The target was a bacterial metallopeptidase family protein, possibly one domain of it: MAATDFDQLVKRALKRIPAEFREIMQRENIAVVVLDWPDPQLVEEVLGDKTDLLYGLFTGIPLPDRQTQDMELPNIIHLFRGPLEQDFPAPGELEREVAITLFHEIGHFMGMDEETLEKRGYG

The starting binder was a nanobody, numbered here sequentially along its chain: EVQLVESGGGLVQPGRSLTLSCAASGFTIYIGAAGWYRQAPGKQRELVAAIFDRTTMYADSVKGRFTISRDNAKNSIYLQMNSLRPEDTALYYCAAREVGKSPQYWGQGTQVTVSS

Predicted structure:
Amino acid sequence: MAATDFDQLVKRALKRIPAEFREIMQRENIAVVVLDWPDPQLVEEVLGDKTDLLYGLFTGIPLPDRQTQDMELPNIIHLFRGPLEQDFPAPGELEREVAITLFHEIGHFMGMDEETLEKRGYG
Amino acid sequence: EVQLVESGGGLVQPGRSLTLSCAASGFTIYIGAAGWYRQAPGKQRELVAAIFDRTTMYADSVKGRFTISRDNAKNSIYLQMNSLRPEDTALYYCAAREVGKSPQYWGQGTQVTVSS
């Protein structure tokens, strides 16, 4: 999929996120950035195996832990197109998985643990 | 223990260039978020540039003149400052945040003075 087509798919996936979470992302200036593939060392650090597929990653200080917003490095949700397209090649399937990935990473910003994120369901 | 050590500051004439370096120890700087801040006398500290993986961000006042980069082998980030102006005079700080962790680390700062 061309980079511009994937960007449009991400915009559609964002609309699948509950409006209150999209509003939080906007208010807190959370950037969504698409990369082709993660650095293998990042994958090893996050997943423990550099050959695993990492679909997305929140980088920042979760909302419950923040001290002062003006002094902190930007909050970013990365989406990794390569891994996502490899595991979800059908366009409708890809859009759903991107939405699940985004919601999961927004959950990390909100301070949710993995158990809570699974119970809330990701469409 | 975690440390960030800045270097490369100094006194330079307007229009000249400097390269700031920030060496990290106790964690891997180039995997997480990292960046440069500056604080001029009597002003609040402000973000100058940030980097995470291959994504970079810049303050409007430095776009086109400053470039943030990293060297994974040296566990370091850099700030290339070109076309320096007197208003760039400030104490420049390195900052970093580990993947999945809350504390943001700060260096001690390195002074950049742009003056005739």
């Amino acid at each position: 999929m061309a980079a511009t087509d994937f960007d449009q798919l991400v915009k559609r996936a964002l609309k699948r996120i509950p409006a209150e979470f999209r509003e939080i992302m906007q208010r807190e200036n959370i950037a969504v950035v698409v990369l082709d593939w993660p650095d293998p060392q990042l994958v090893e650090e996050v997943l423990g195996d550099k050959t695993d597929l990492l679909y997305g990653l929140f980088t920042g200080i979760p909302l419950p832990d923040r001290q002062t917003q003006d002094m902190e490095l930007p909050n970013i949700i990365h989406l990794f197109r390569g891994p996502l397209e490899q595991d979800f090649p059908a366009p409708g399937e890809l859009e759903r998985e991107v939405a699940i990935t985004l919601f999961h990473e927004i959950g990390h910003f909100m301070g949710m643990d993995e158990e809570t994120l699974e119970k809330r369901g990701y469409g | 223990e975690v440390q960030l050590v800045e270097s490369g500051g100094g006194l330079v004439q307007p229009g000249r260039s400097l390269t700031l370096s920030c060496a990290a120890s106790g964690f891997t700087i180039y995997i997480g978020a990292a960046g440069w801040y500056r604080q001029a006398p009597g002003k609040q500290r402000e973000l100058v540039a940030a980097i995470f993986d291959r994504t970079t961000m810049y303050a409007d006042s430095v776009k086109g003149r400053f470039t943030i980069s990293r060297d994974n082998a040296k566990n370091s980030i850099y700030l290339q400052m070109n076309s320096l102006r007197p208003e760039d005079t400030a104490l420049y700080y390195c900052a970093a945040r580990e993947v999945g962790k809350s504390p943001q680390y700060w260096g001690q700062g390195t002074q950049v003075t742009v003056s005739s």

None of these binders was made or tested; structures and outcomes alike are computed predictions.

## Mutant 1

Together, G35Q, A95F and S102G seemed to diminish predicted affinity sharply. In the binder, Gly35 (CDR1) and Ala95 (CDR3) had only grazed target Leu73, while Ser102 (CDR3) had hydrogen-bonded to target Asp65. The mutant could not be placed reliably on the target. Two larger side chains may have crowded Leu73, and glycine offered no hydroxyl for Asp65. The starting design remained the running best.

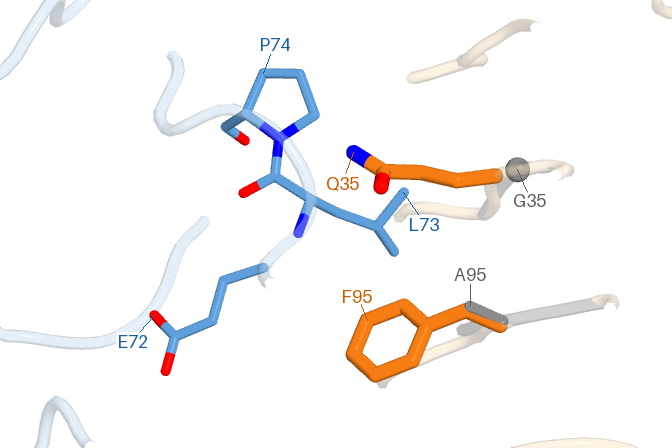
G35Q and A95F, laid onto the earlier pose, with old side chains gray, new ones orange, and target Glu72, Leu73 and Pro74 blue. Throughout, dashed lines are the polar contacts of just the one model drawn; the text goes by what most predictions agree on, which may be fewer bonds.

## Mutant 2

With A50I and R97N, modelled binding deteriorated greatly. Binder Ala50 (CDR2) had rested on target Pro74. Binder Arg97 (CDR3) had lain against target Gly60, Ile61 and Leu73 and hydrogen-bonded to the backbone of Leu73 and Pro74. No dependable pose emerged. Asparagine was probably too short to span that surface, although the added bulk at position 50 could also have been responsible.

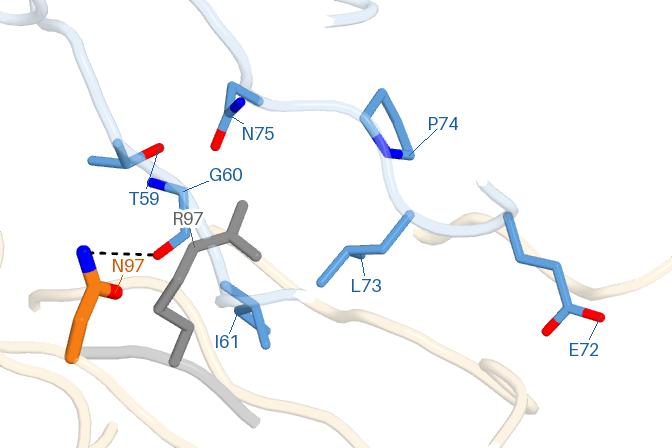
R97N beside target Gly60, Ile61, Leu73 and Pro74.

## Mutant 3

The mutant carrying I31T, A33N and Q104I was predicted to associate less readily than the running best. In the binder's CDR1, Ile31 had touched target Gln41, Leu42 and Glu45, and Ala33 had touched target Leu73. Binder Gln104 (CDR3) had hydrogen-bonded to the target backbone at Met71 and Leu73. The new pose was uncertain, but the swaps plausibly put polar groups where packing was needed while removing a useful amide.

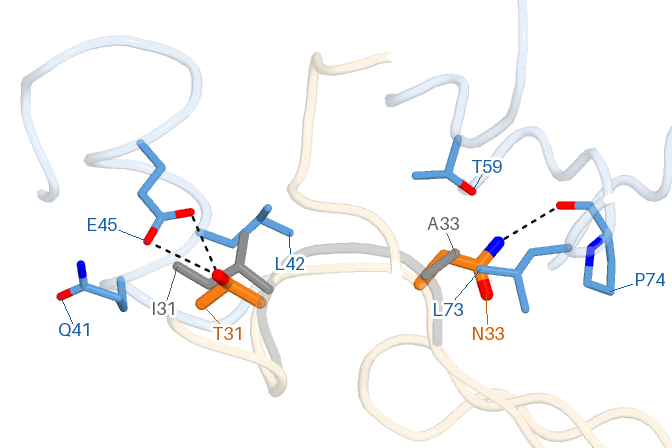
I31T and A33N near target Gln41, Leu42, Glu45 and Leu73.

## Mutant 4

F52Y, R97Y and V99A seemed to leave predicted affinity about intact, although the pose shifted. Binder Phe52 (CDR2) had nestled against target Leu42, Leu57, Thr59 and His78; tyrosine instead met target Ala31, Val33, Pro74 and Ile76. Binder Tyr97 kept much of arginine's packing and the bond to target Leu73's backbone. In CDR3, Ala99 only brushed target Leu57, where valine had packed. New contacts apparently offset lost ones, and the swaps were not kept.

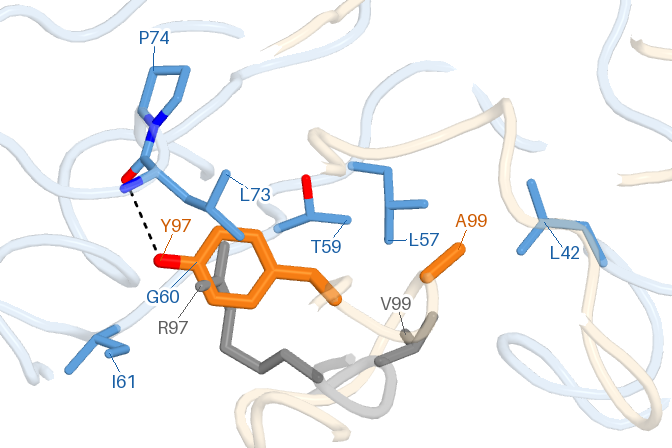
R97Y and V99A near target Leu57, Thr59, Ile61 and Leu73.

## Mutant 5

For the A34M, R54E and S102T mutant, computed binding deteriorated. Binder Ala34 (CDR1) had scarcely reached target Leu73, Arg54 (CDR2) had hydrogen-bonded to the backbone of target Trp37, and Ser102 had bonded to target Asp65. Without a trustworthy pose, the cause stayed open. One candidate was the charge reversal at position 54, since a glutamate side chain cannot donate hydrogen bonds as arginine does.

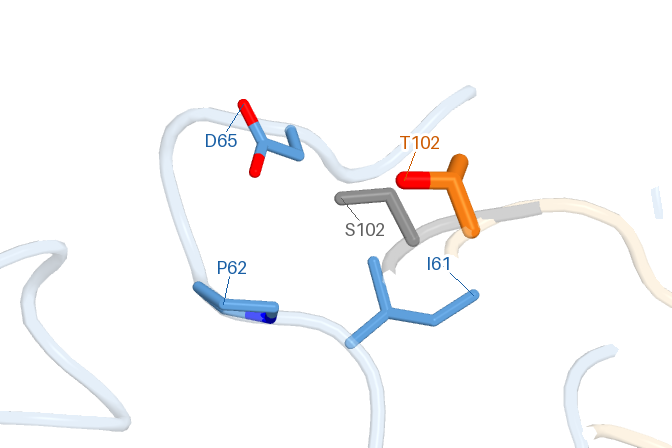
S102T beside target Ile61, Pro62 and Asp65.

## Mutant 6

With Y30I, A33V and S102T, the binder was predicted to associate more readily, and it became the running best. Binder Tyr30 (CDR1) had touched and hydrogen-bonded to target Gln41; isoleucine gave up the bond but spread across target Asp39, Gln41 and Leu42. Binder Val33 stayed against target Leu73, while Thr102 lost the bond to target Asp65. Elsewhere, binder Asn72 gained a hydrogen bond to target Asp39, and Val99 reached target Thr59. Broader packing may have outweighed the lost bonds.

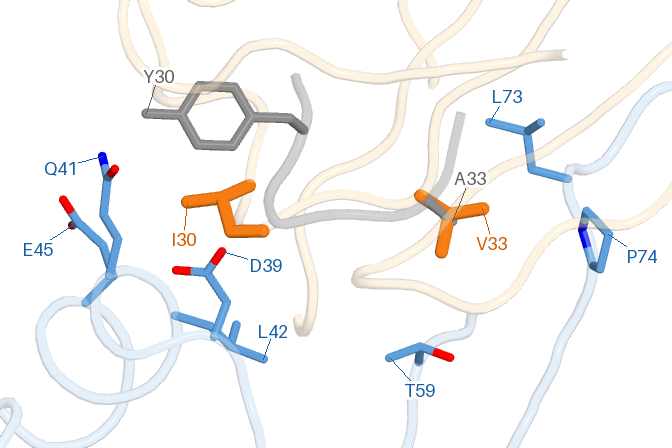
Y30I and A33V near target Asp39, Gln41, Leu42 and Leu73.

## Mutant 7

M57L and R97Y appeared to cut predicted affinity severely. Binder Met57 (CDR2) had covered target Pro74 and Ile76, whereas the shorter leucine reached only Pro74. Binder Tyr97 preserved arginine's packing but bonded to the target backbone at Gly60 instead of Leu73 and Pro74. Target Asp39 also lost its salt bridge to binder Arg70 and its hydrogen bond to binder Asn72. Since mutant 4 had tolerated Tyr97, any cost of that swap probably depended on its companions.

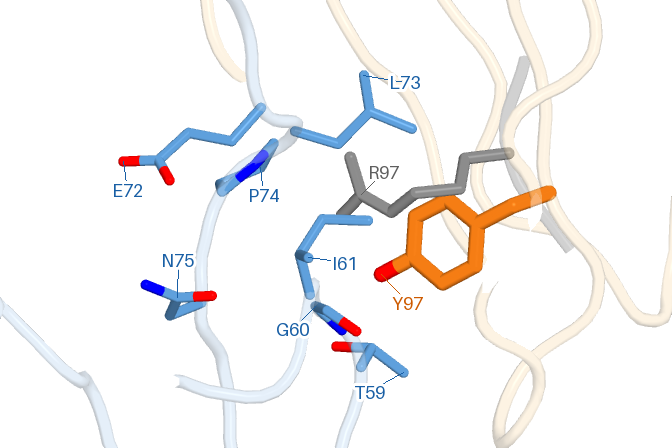
R97Y against target Gly60, Ile61, Leu73 and Pro74.

## Mutant 8

For R54V with R97I, modelled binding weakened. Binder Val54 leaned on target Leu35 in place of arginine's bond to the Trp37 backbone. Binder Ile97 still touched target Ile61 and Leu73 but made no backbone bonds. The hydrogen bond from binder Asp53 and the salt bridge from Arg70, both to target Asp39, disappeared too. Nonpolar contact seemed a poor substitute where the target presented backbone groups.

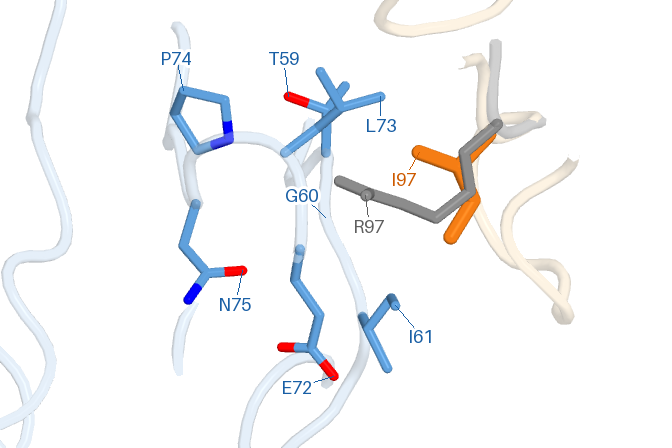
R97I near target Ile61, Leu73 and Pro74.

## Mutant 9

The F52T, T55L and Q104W mutant was expected to associate far less readily than the running best. Binder Phe52 had covered the patch around target Leu42 and Leu57, Thr55 (CDR2) had hydrogen-bonded to target His78, and Gln104 had bonded to the target backbone at Met71 and Leu73. No convincing pose was found. Removing an aromatic ring and two polar anchors together was probably too disruptive.

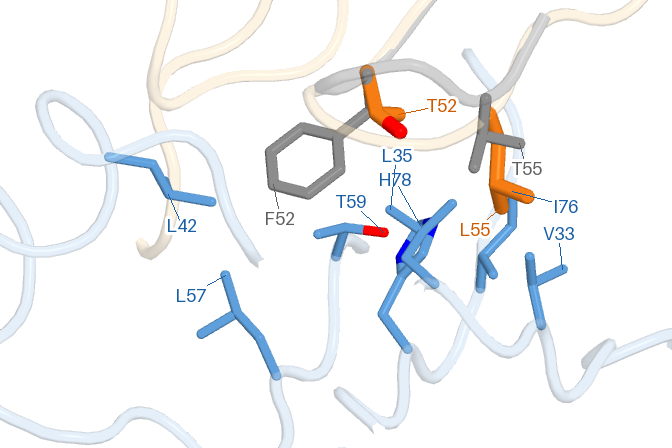
F52T and T55L, laid onto the earlier pose, near target Leu42, Leu57, Thr59 and His78.

## Mutant 10

D53Y and T55S seemed to lower predicted affinity. Binder Asp53 (CDR2) had touched target Leu35 and bonded to the backbone of target Asp39, despite their like charges. Tyrosine removed that repulsion, kept those contacts, and added another bond to Asp39 and packing that extended to target Leu42 and Phe80. Binder Ser55 still bonded to target His78. However, binder Ile30 and Phe52 both lost hold of target Leu42, suggesting that the local gains came at their neighbours' expense.

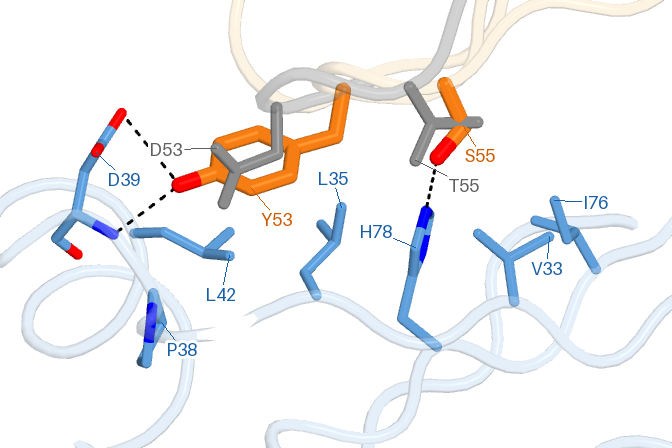
D53Y and T55S near target Leu35, Asp39, Leu42 and His78.

## Mutant 11

With T28P and P103T, computed binding improved, and both swaps joined the running best. Binder Pro28 (CDR1) rested on target Glu45, as threonine had, while position 103 (CDR3) made no lasting target contact before or after. Binder Arg97 gained a bond to the backbone of target Thr59, and Thr102 settled against target Asp65. Contacts at the swapped positions did not explain the gain; adding one proline and removing another may have reshaped the loops.

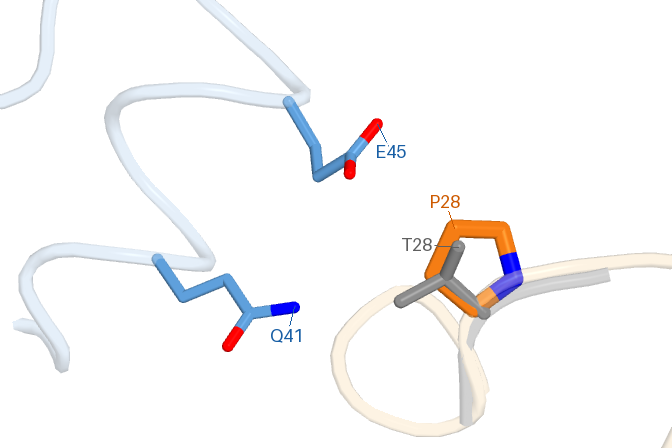
T28P beside target Gln41 and Glu45.

## Mutant 12

The I31L, R54E and K101G mutant was predicted to associate less readily. Binder Leu31 touched target Gln41, Leu42 and Glu45, where isoleucine had by now touched only Glu45. Position 101 (CDR3) stayed at the fringe of the interface. Binder Glu54, however, lost the bond to target Trp37's backbone, and the salt bridge between binder Arg70 and target Asp39 broke. An extra negative charge may have been unwelcome near this acidic part of the target.

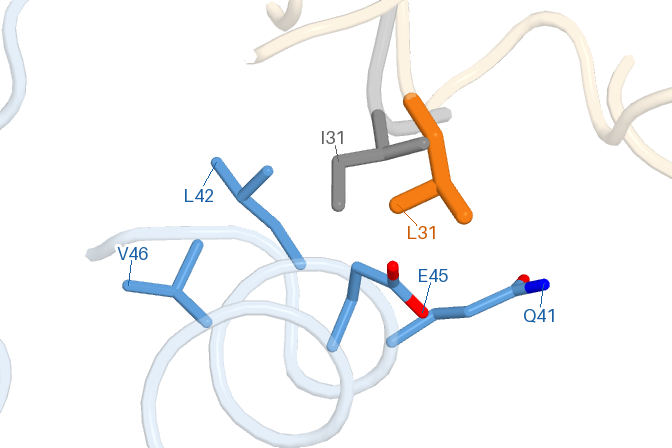
I31L against target Gln41, Leu42, Glu45 and Val46.

## Mutant 13

F52S, T55I and K101M appeared to diminish modelled affinity greatly, and the pose could not be resolved. Binder Lys101 had hardly touched target Ile61, so suspicion fell on CDR2. Serine was probably too small to replace Phe52 against target Leu42, Leu57, Thr59 and His78, and isoleucine lacked Thr55's hydroxyl for bonding to His78. As in mutant 9, the two effects could not be separated.

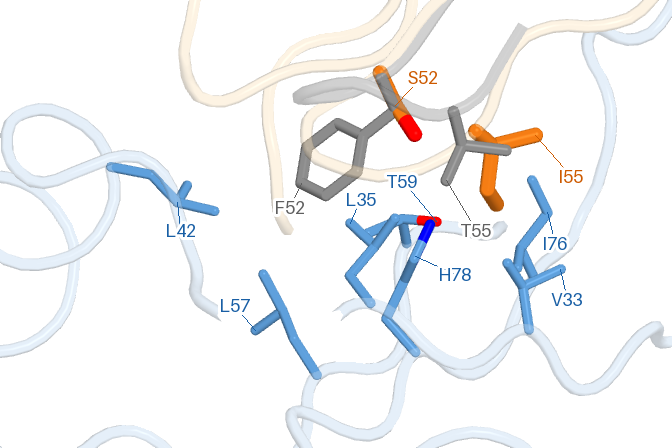
F52S and T55I, laid onto the earlier pose, near target Val33, Leu42, Leu57 and His78.

## Mutant 14

For the I30S, R54E and M57F mutant, predicted binding deteriorated steeply. Binder Ser30 hydrogen-bonded to target Gln41 but surrendered isoleucine's packing across Asp39, Gln41 and Leu42. Binder Glu54 again lost the bond to target Trp37, and Glu98 came near the like charge of target Glu45. Binder Phe57 kept methionine's contacts and added target Ala31, but any benefit was apparently too small to offset the losses.

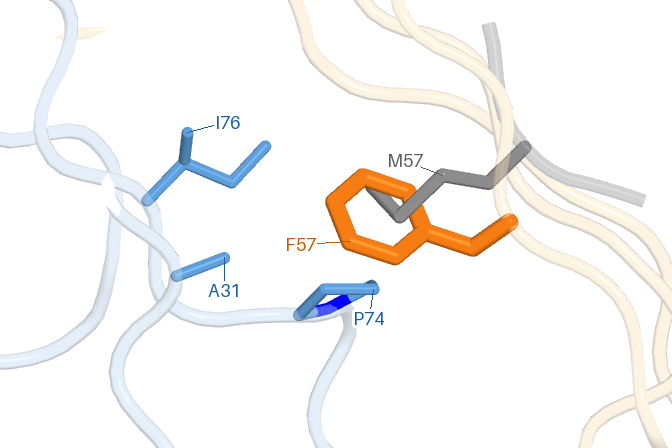
M57F against target Ala31, Pro74 and Ile76.

## Mutant 15

With V33Y, F52I and T102I, the binder was expected to associate much less readily. Binder Val33 had sat against target Thr59 and Leu73, Phe52 on its patch around target Leu57, and Thr102 against target Ile61 and Asp65. No reliable arrangement emerged. Tyrosine may have overfilled valine's space, while the isoleucines may have replaced a flat ring poorly and suited charged Asp65 less well.

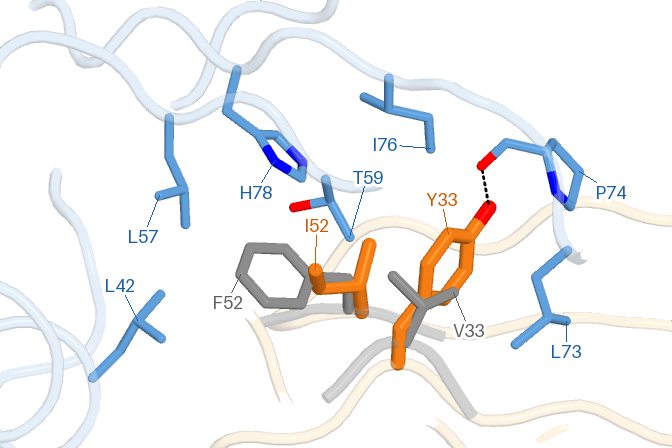
V33Y and F52I near target Leu57, Thr59, Leu73 and His78.

## Mutant 16

G32A, E98P and V99I seemed to enhance predicted affinity, and all three were carried forward. Binder Val99 had touched only target Thr59 in the running best; isoleucine, one carbon larger, also reached hydrophobic Leu57. Binder positions 32 (CDR1) and 98 (CDR3) had no persistent target contact before or after. Alanine and proline may have stiffened their loops, and shedding a negative charge may have helped, but no swap was tested alone.

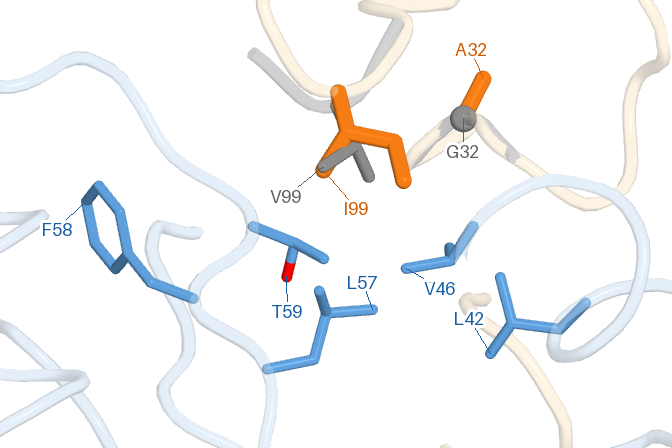
V99I and G32A near target Leu42, Val46, Leu57 and Thr59.

## Mutant 17

For I30Y, R54N and T55I together, computed binding fell drastically. Binder Tyr30 traded isoleucine's broad packing for a hydrogen bond to target Asp39. Binder Asn54 and Ile55 held no stable contact, forfeiting the bonds to target Trp37 and His78. The pose moved, taking binder Pro28 and Ile31 off target Glu45 and binder Leu47 off target Pro74. The lost CDR2 bonds may have helped fix the binder's orientation.

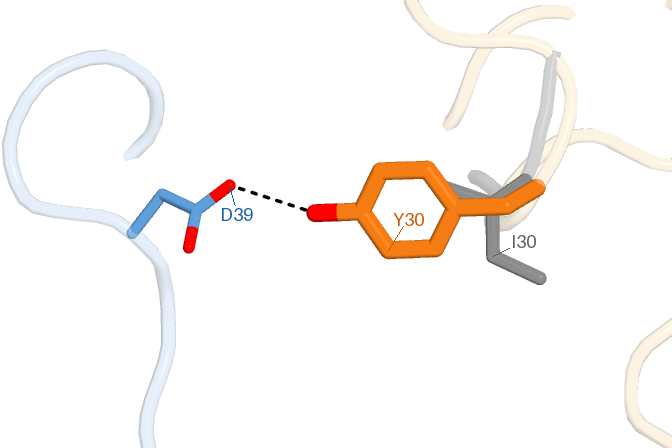
I30Y beside target Asp39, with the old binder laid onto the new pose.

## What the predictions favored

The best design was mutant 16, predicted to bind far better than the start. It carried T28P, Y30I, G32A, A33V, E98P, V99I, S102T and P103T.

Its sequence was: EVQLVESGGGLVQPGRSLTLSCAASGFPIIIAVAGWYRQAPGKQRELVAAIFDRTTMYADSVKGRFTISRDNAKNSIYLQMNSLRPEDTALYYCAARPIGKTTQYWGQGTQVTVSS

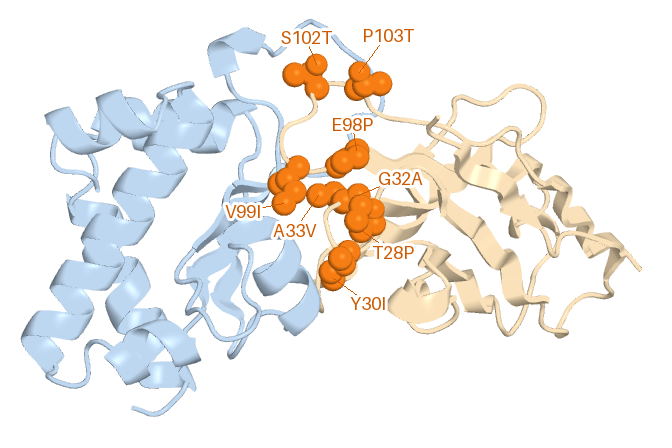
The final complex, with the target pale blue, the binder pale orange, and side chains that differ from the start as orange spheres.

The predictions favored a binder that gripped the target's Met71 to Pro74 loop in two ways. Binder Tyr37, Arg97 and Gln104 hydrogen-bonded to its backbone, while Val33, Arg45, Leu47, Ala50, Met57 and Trp106 packed around it. The framework contacts persisted in the best design but were never tested by swaps.

In CDR2, they favored an aromatic ring at 52, aspartate at 53, arginine at 54 for target Trp37's backbone, and a small hydroxyl side chain at 55 for target His78. Nearby, binder Arg70 and Asn72 held target Asp39. Gains came in groups of swaps that included branched nonpolar residues at binder positions 30, 33 and 99 and prolines at 28 and 98.

The changes to avoid were shrinking Phe52, replacing Arg54 or shortening Arg97, putting a nonpolar residue at 55, and crowding target Leu73 with bulky side chains. Because every mutant combined swaps, these preferences remained inferences from patterns in the predictions.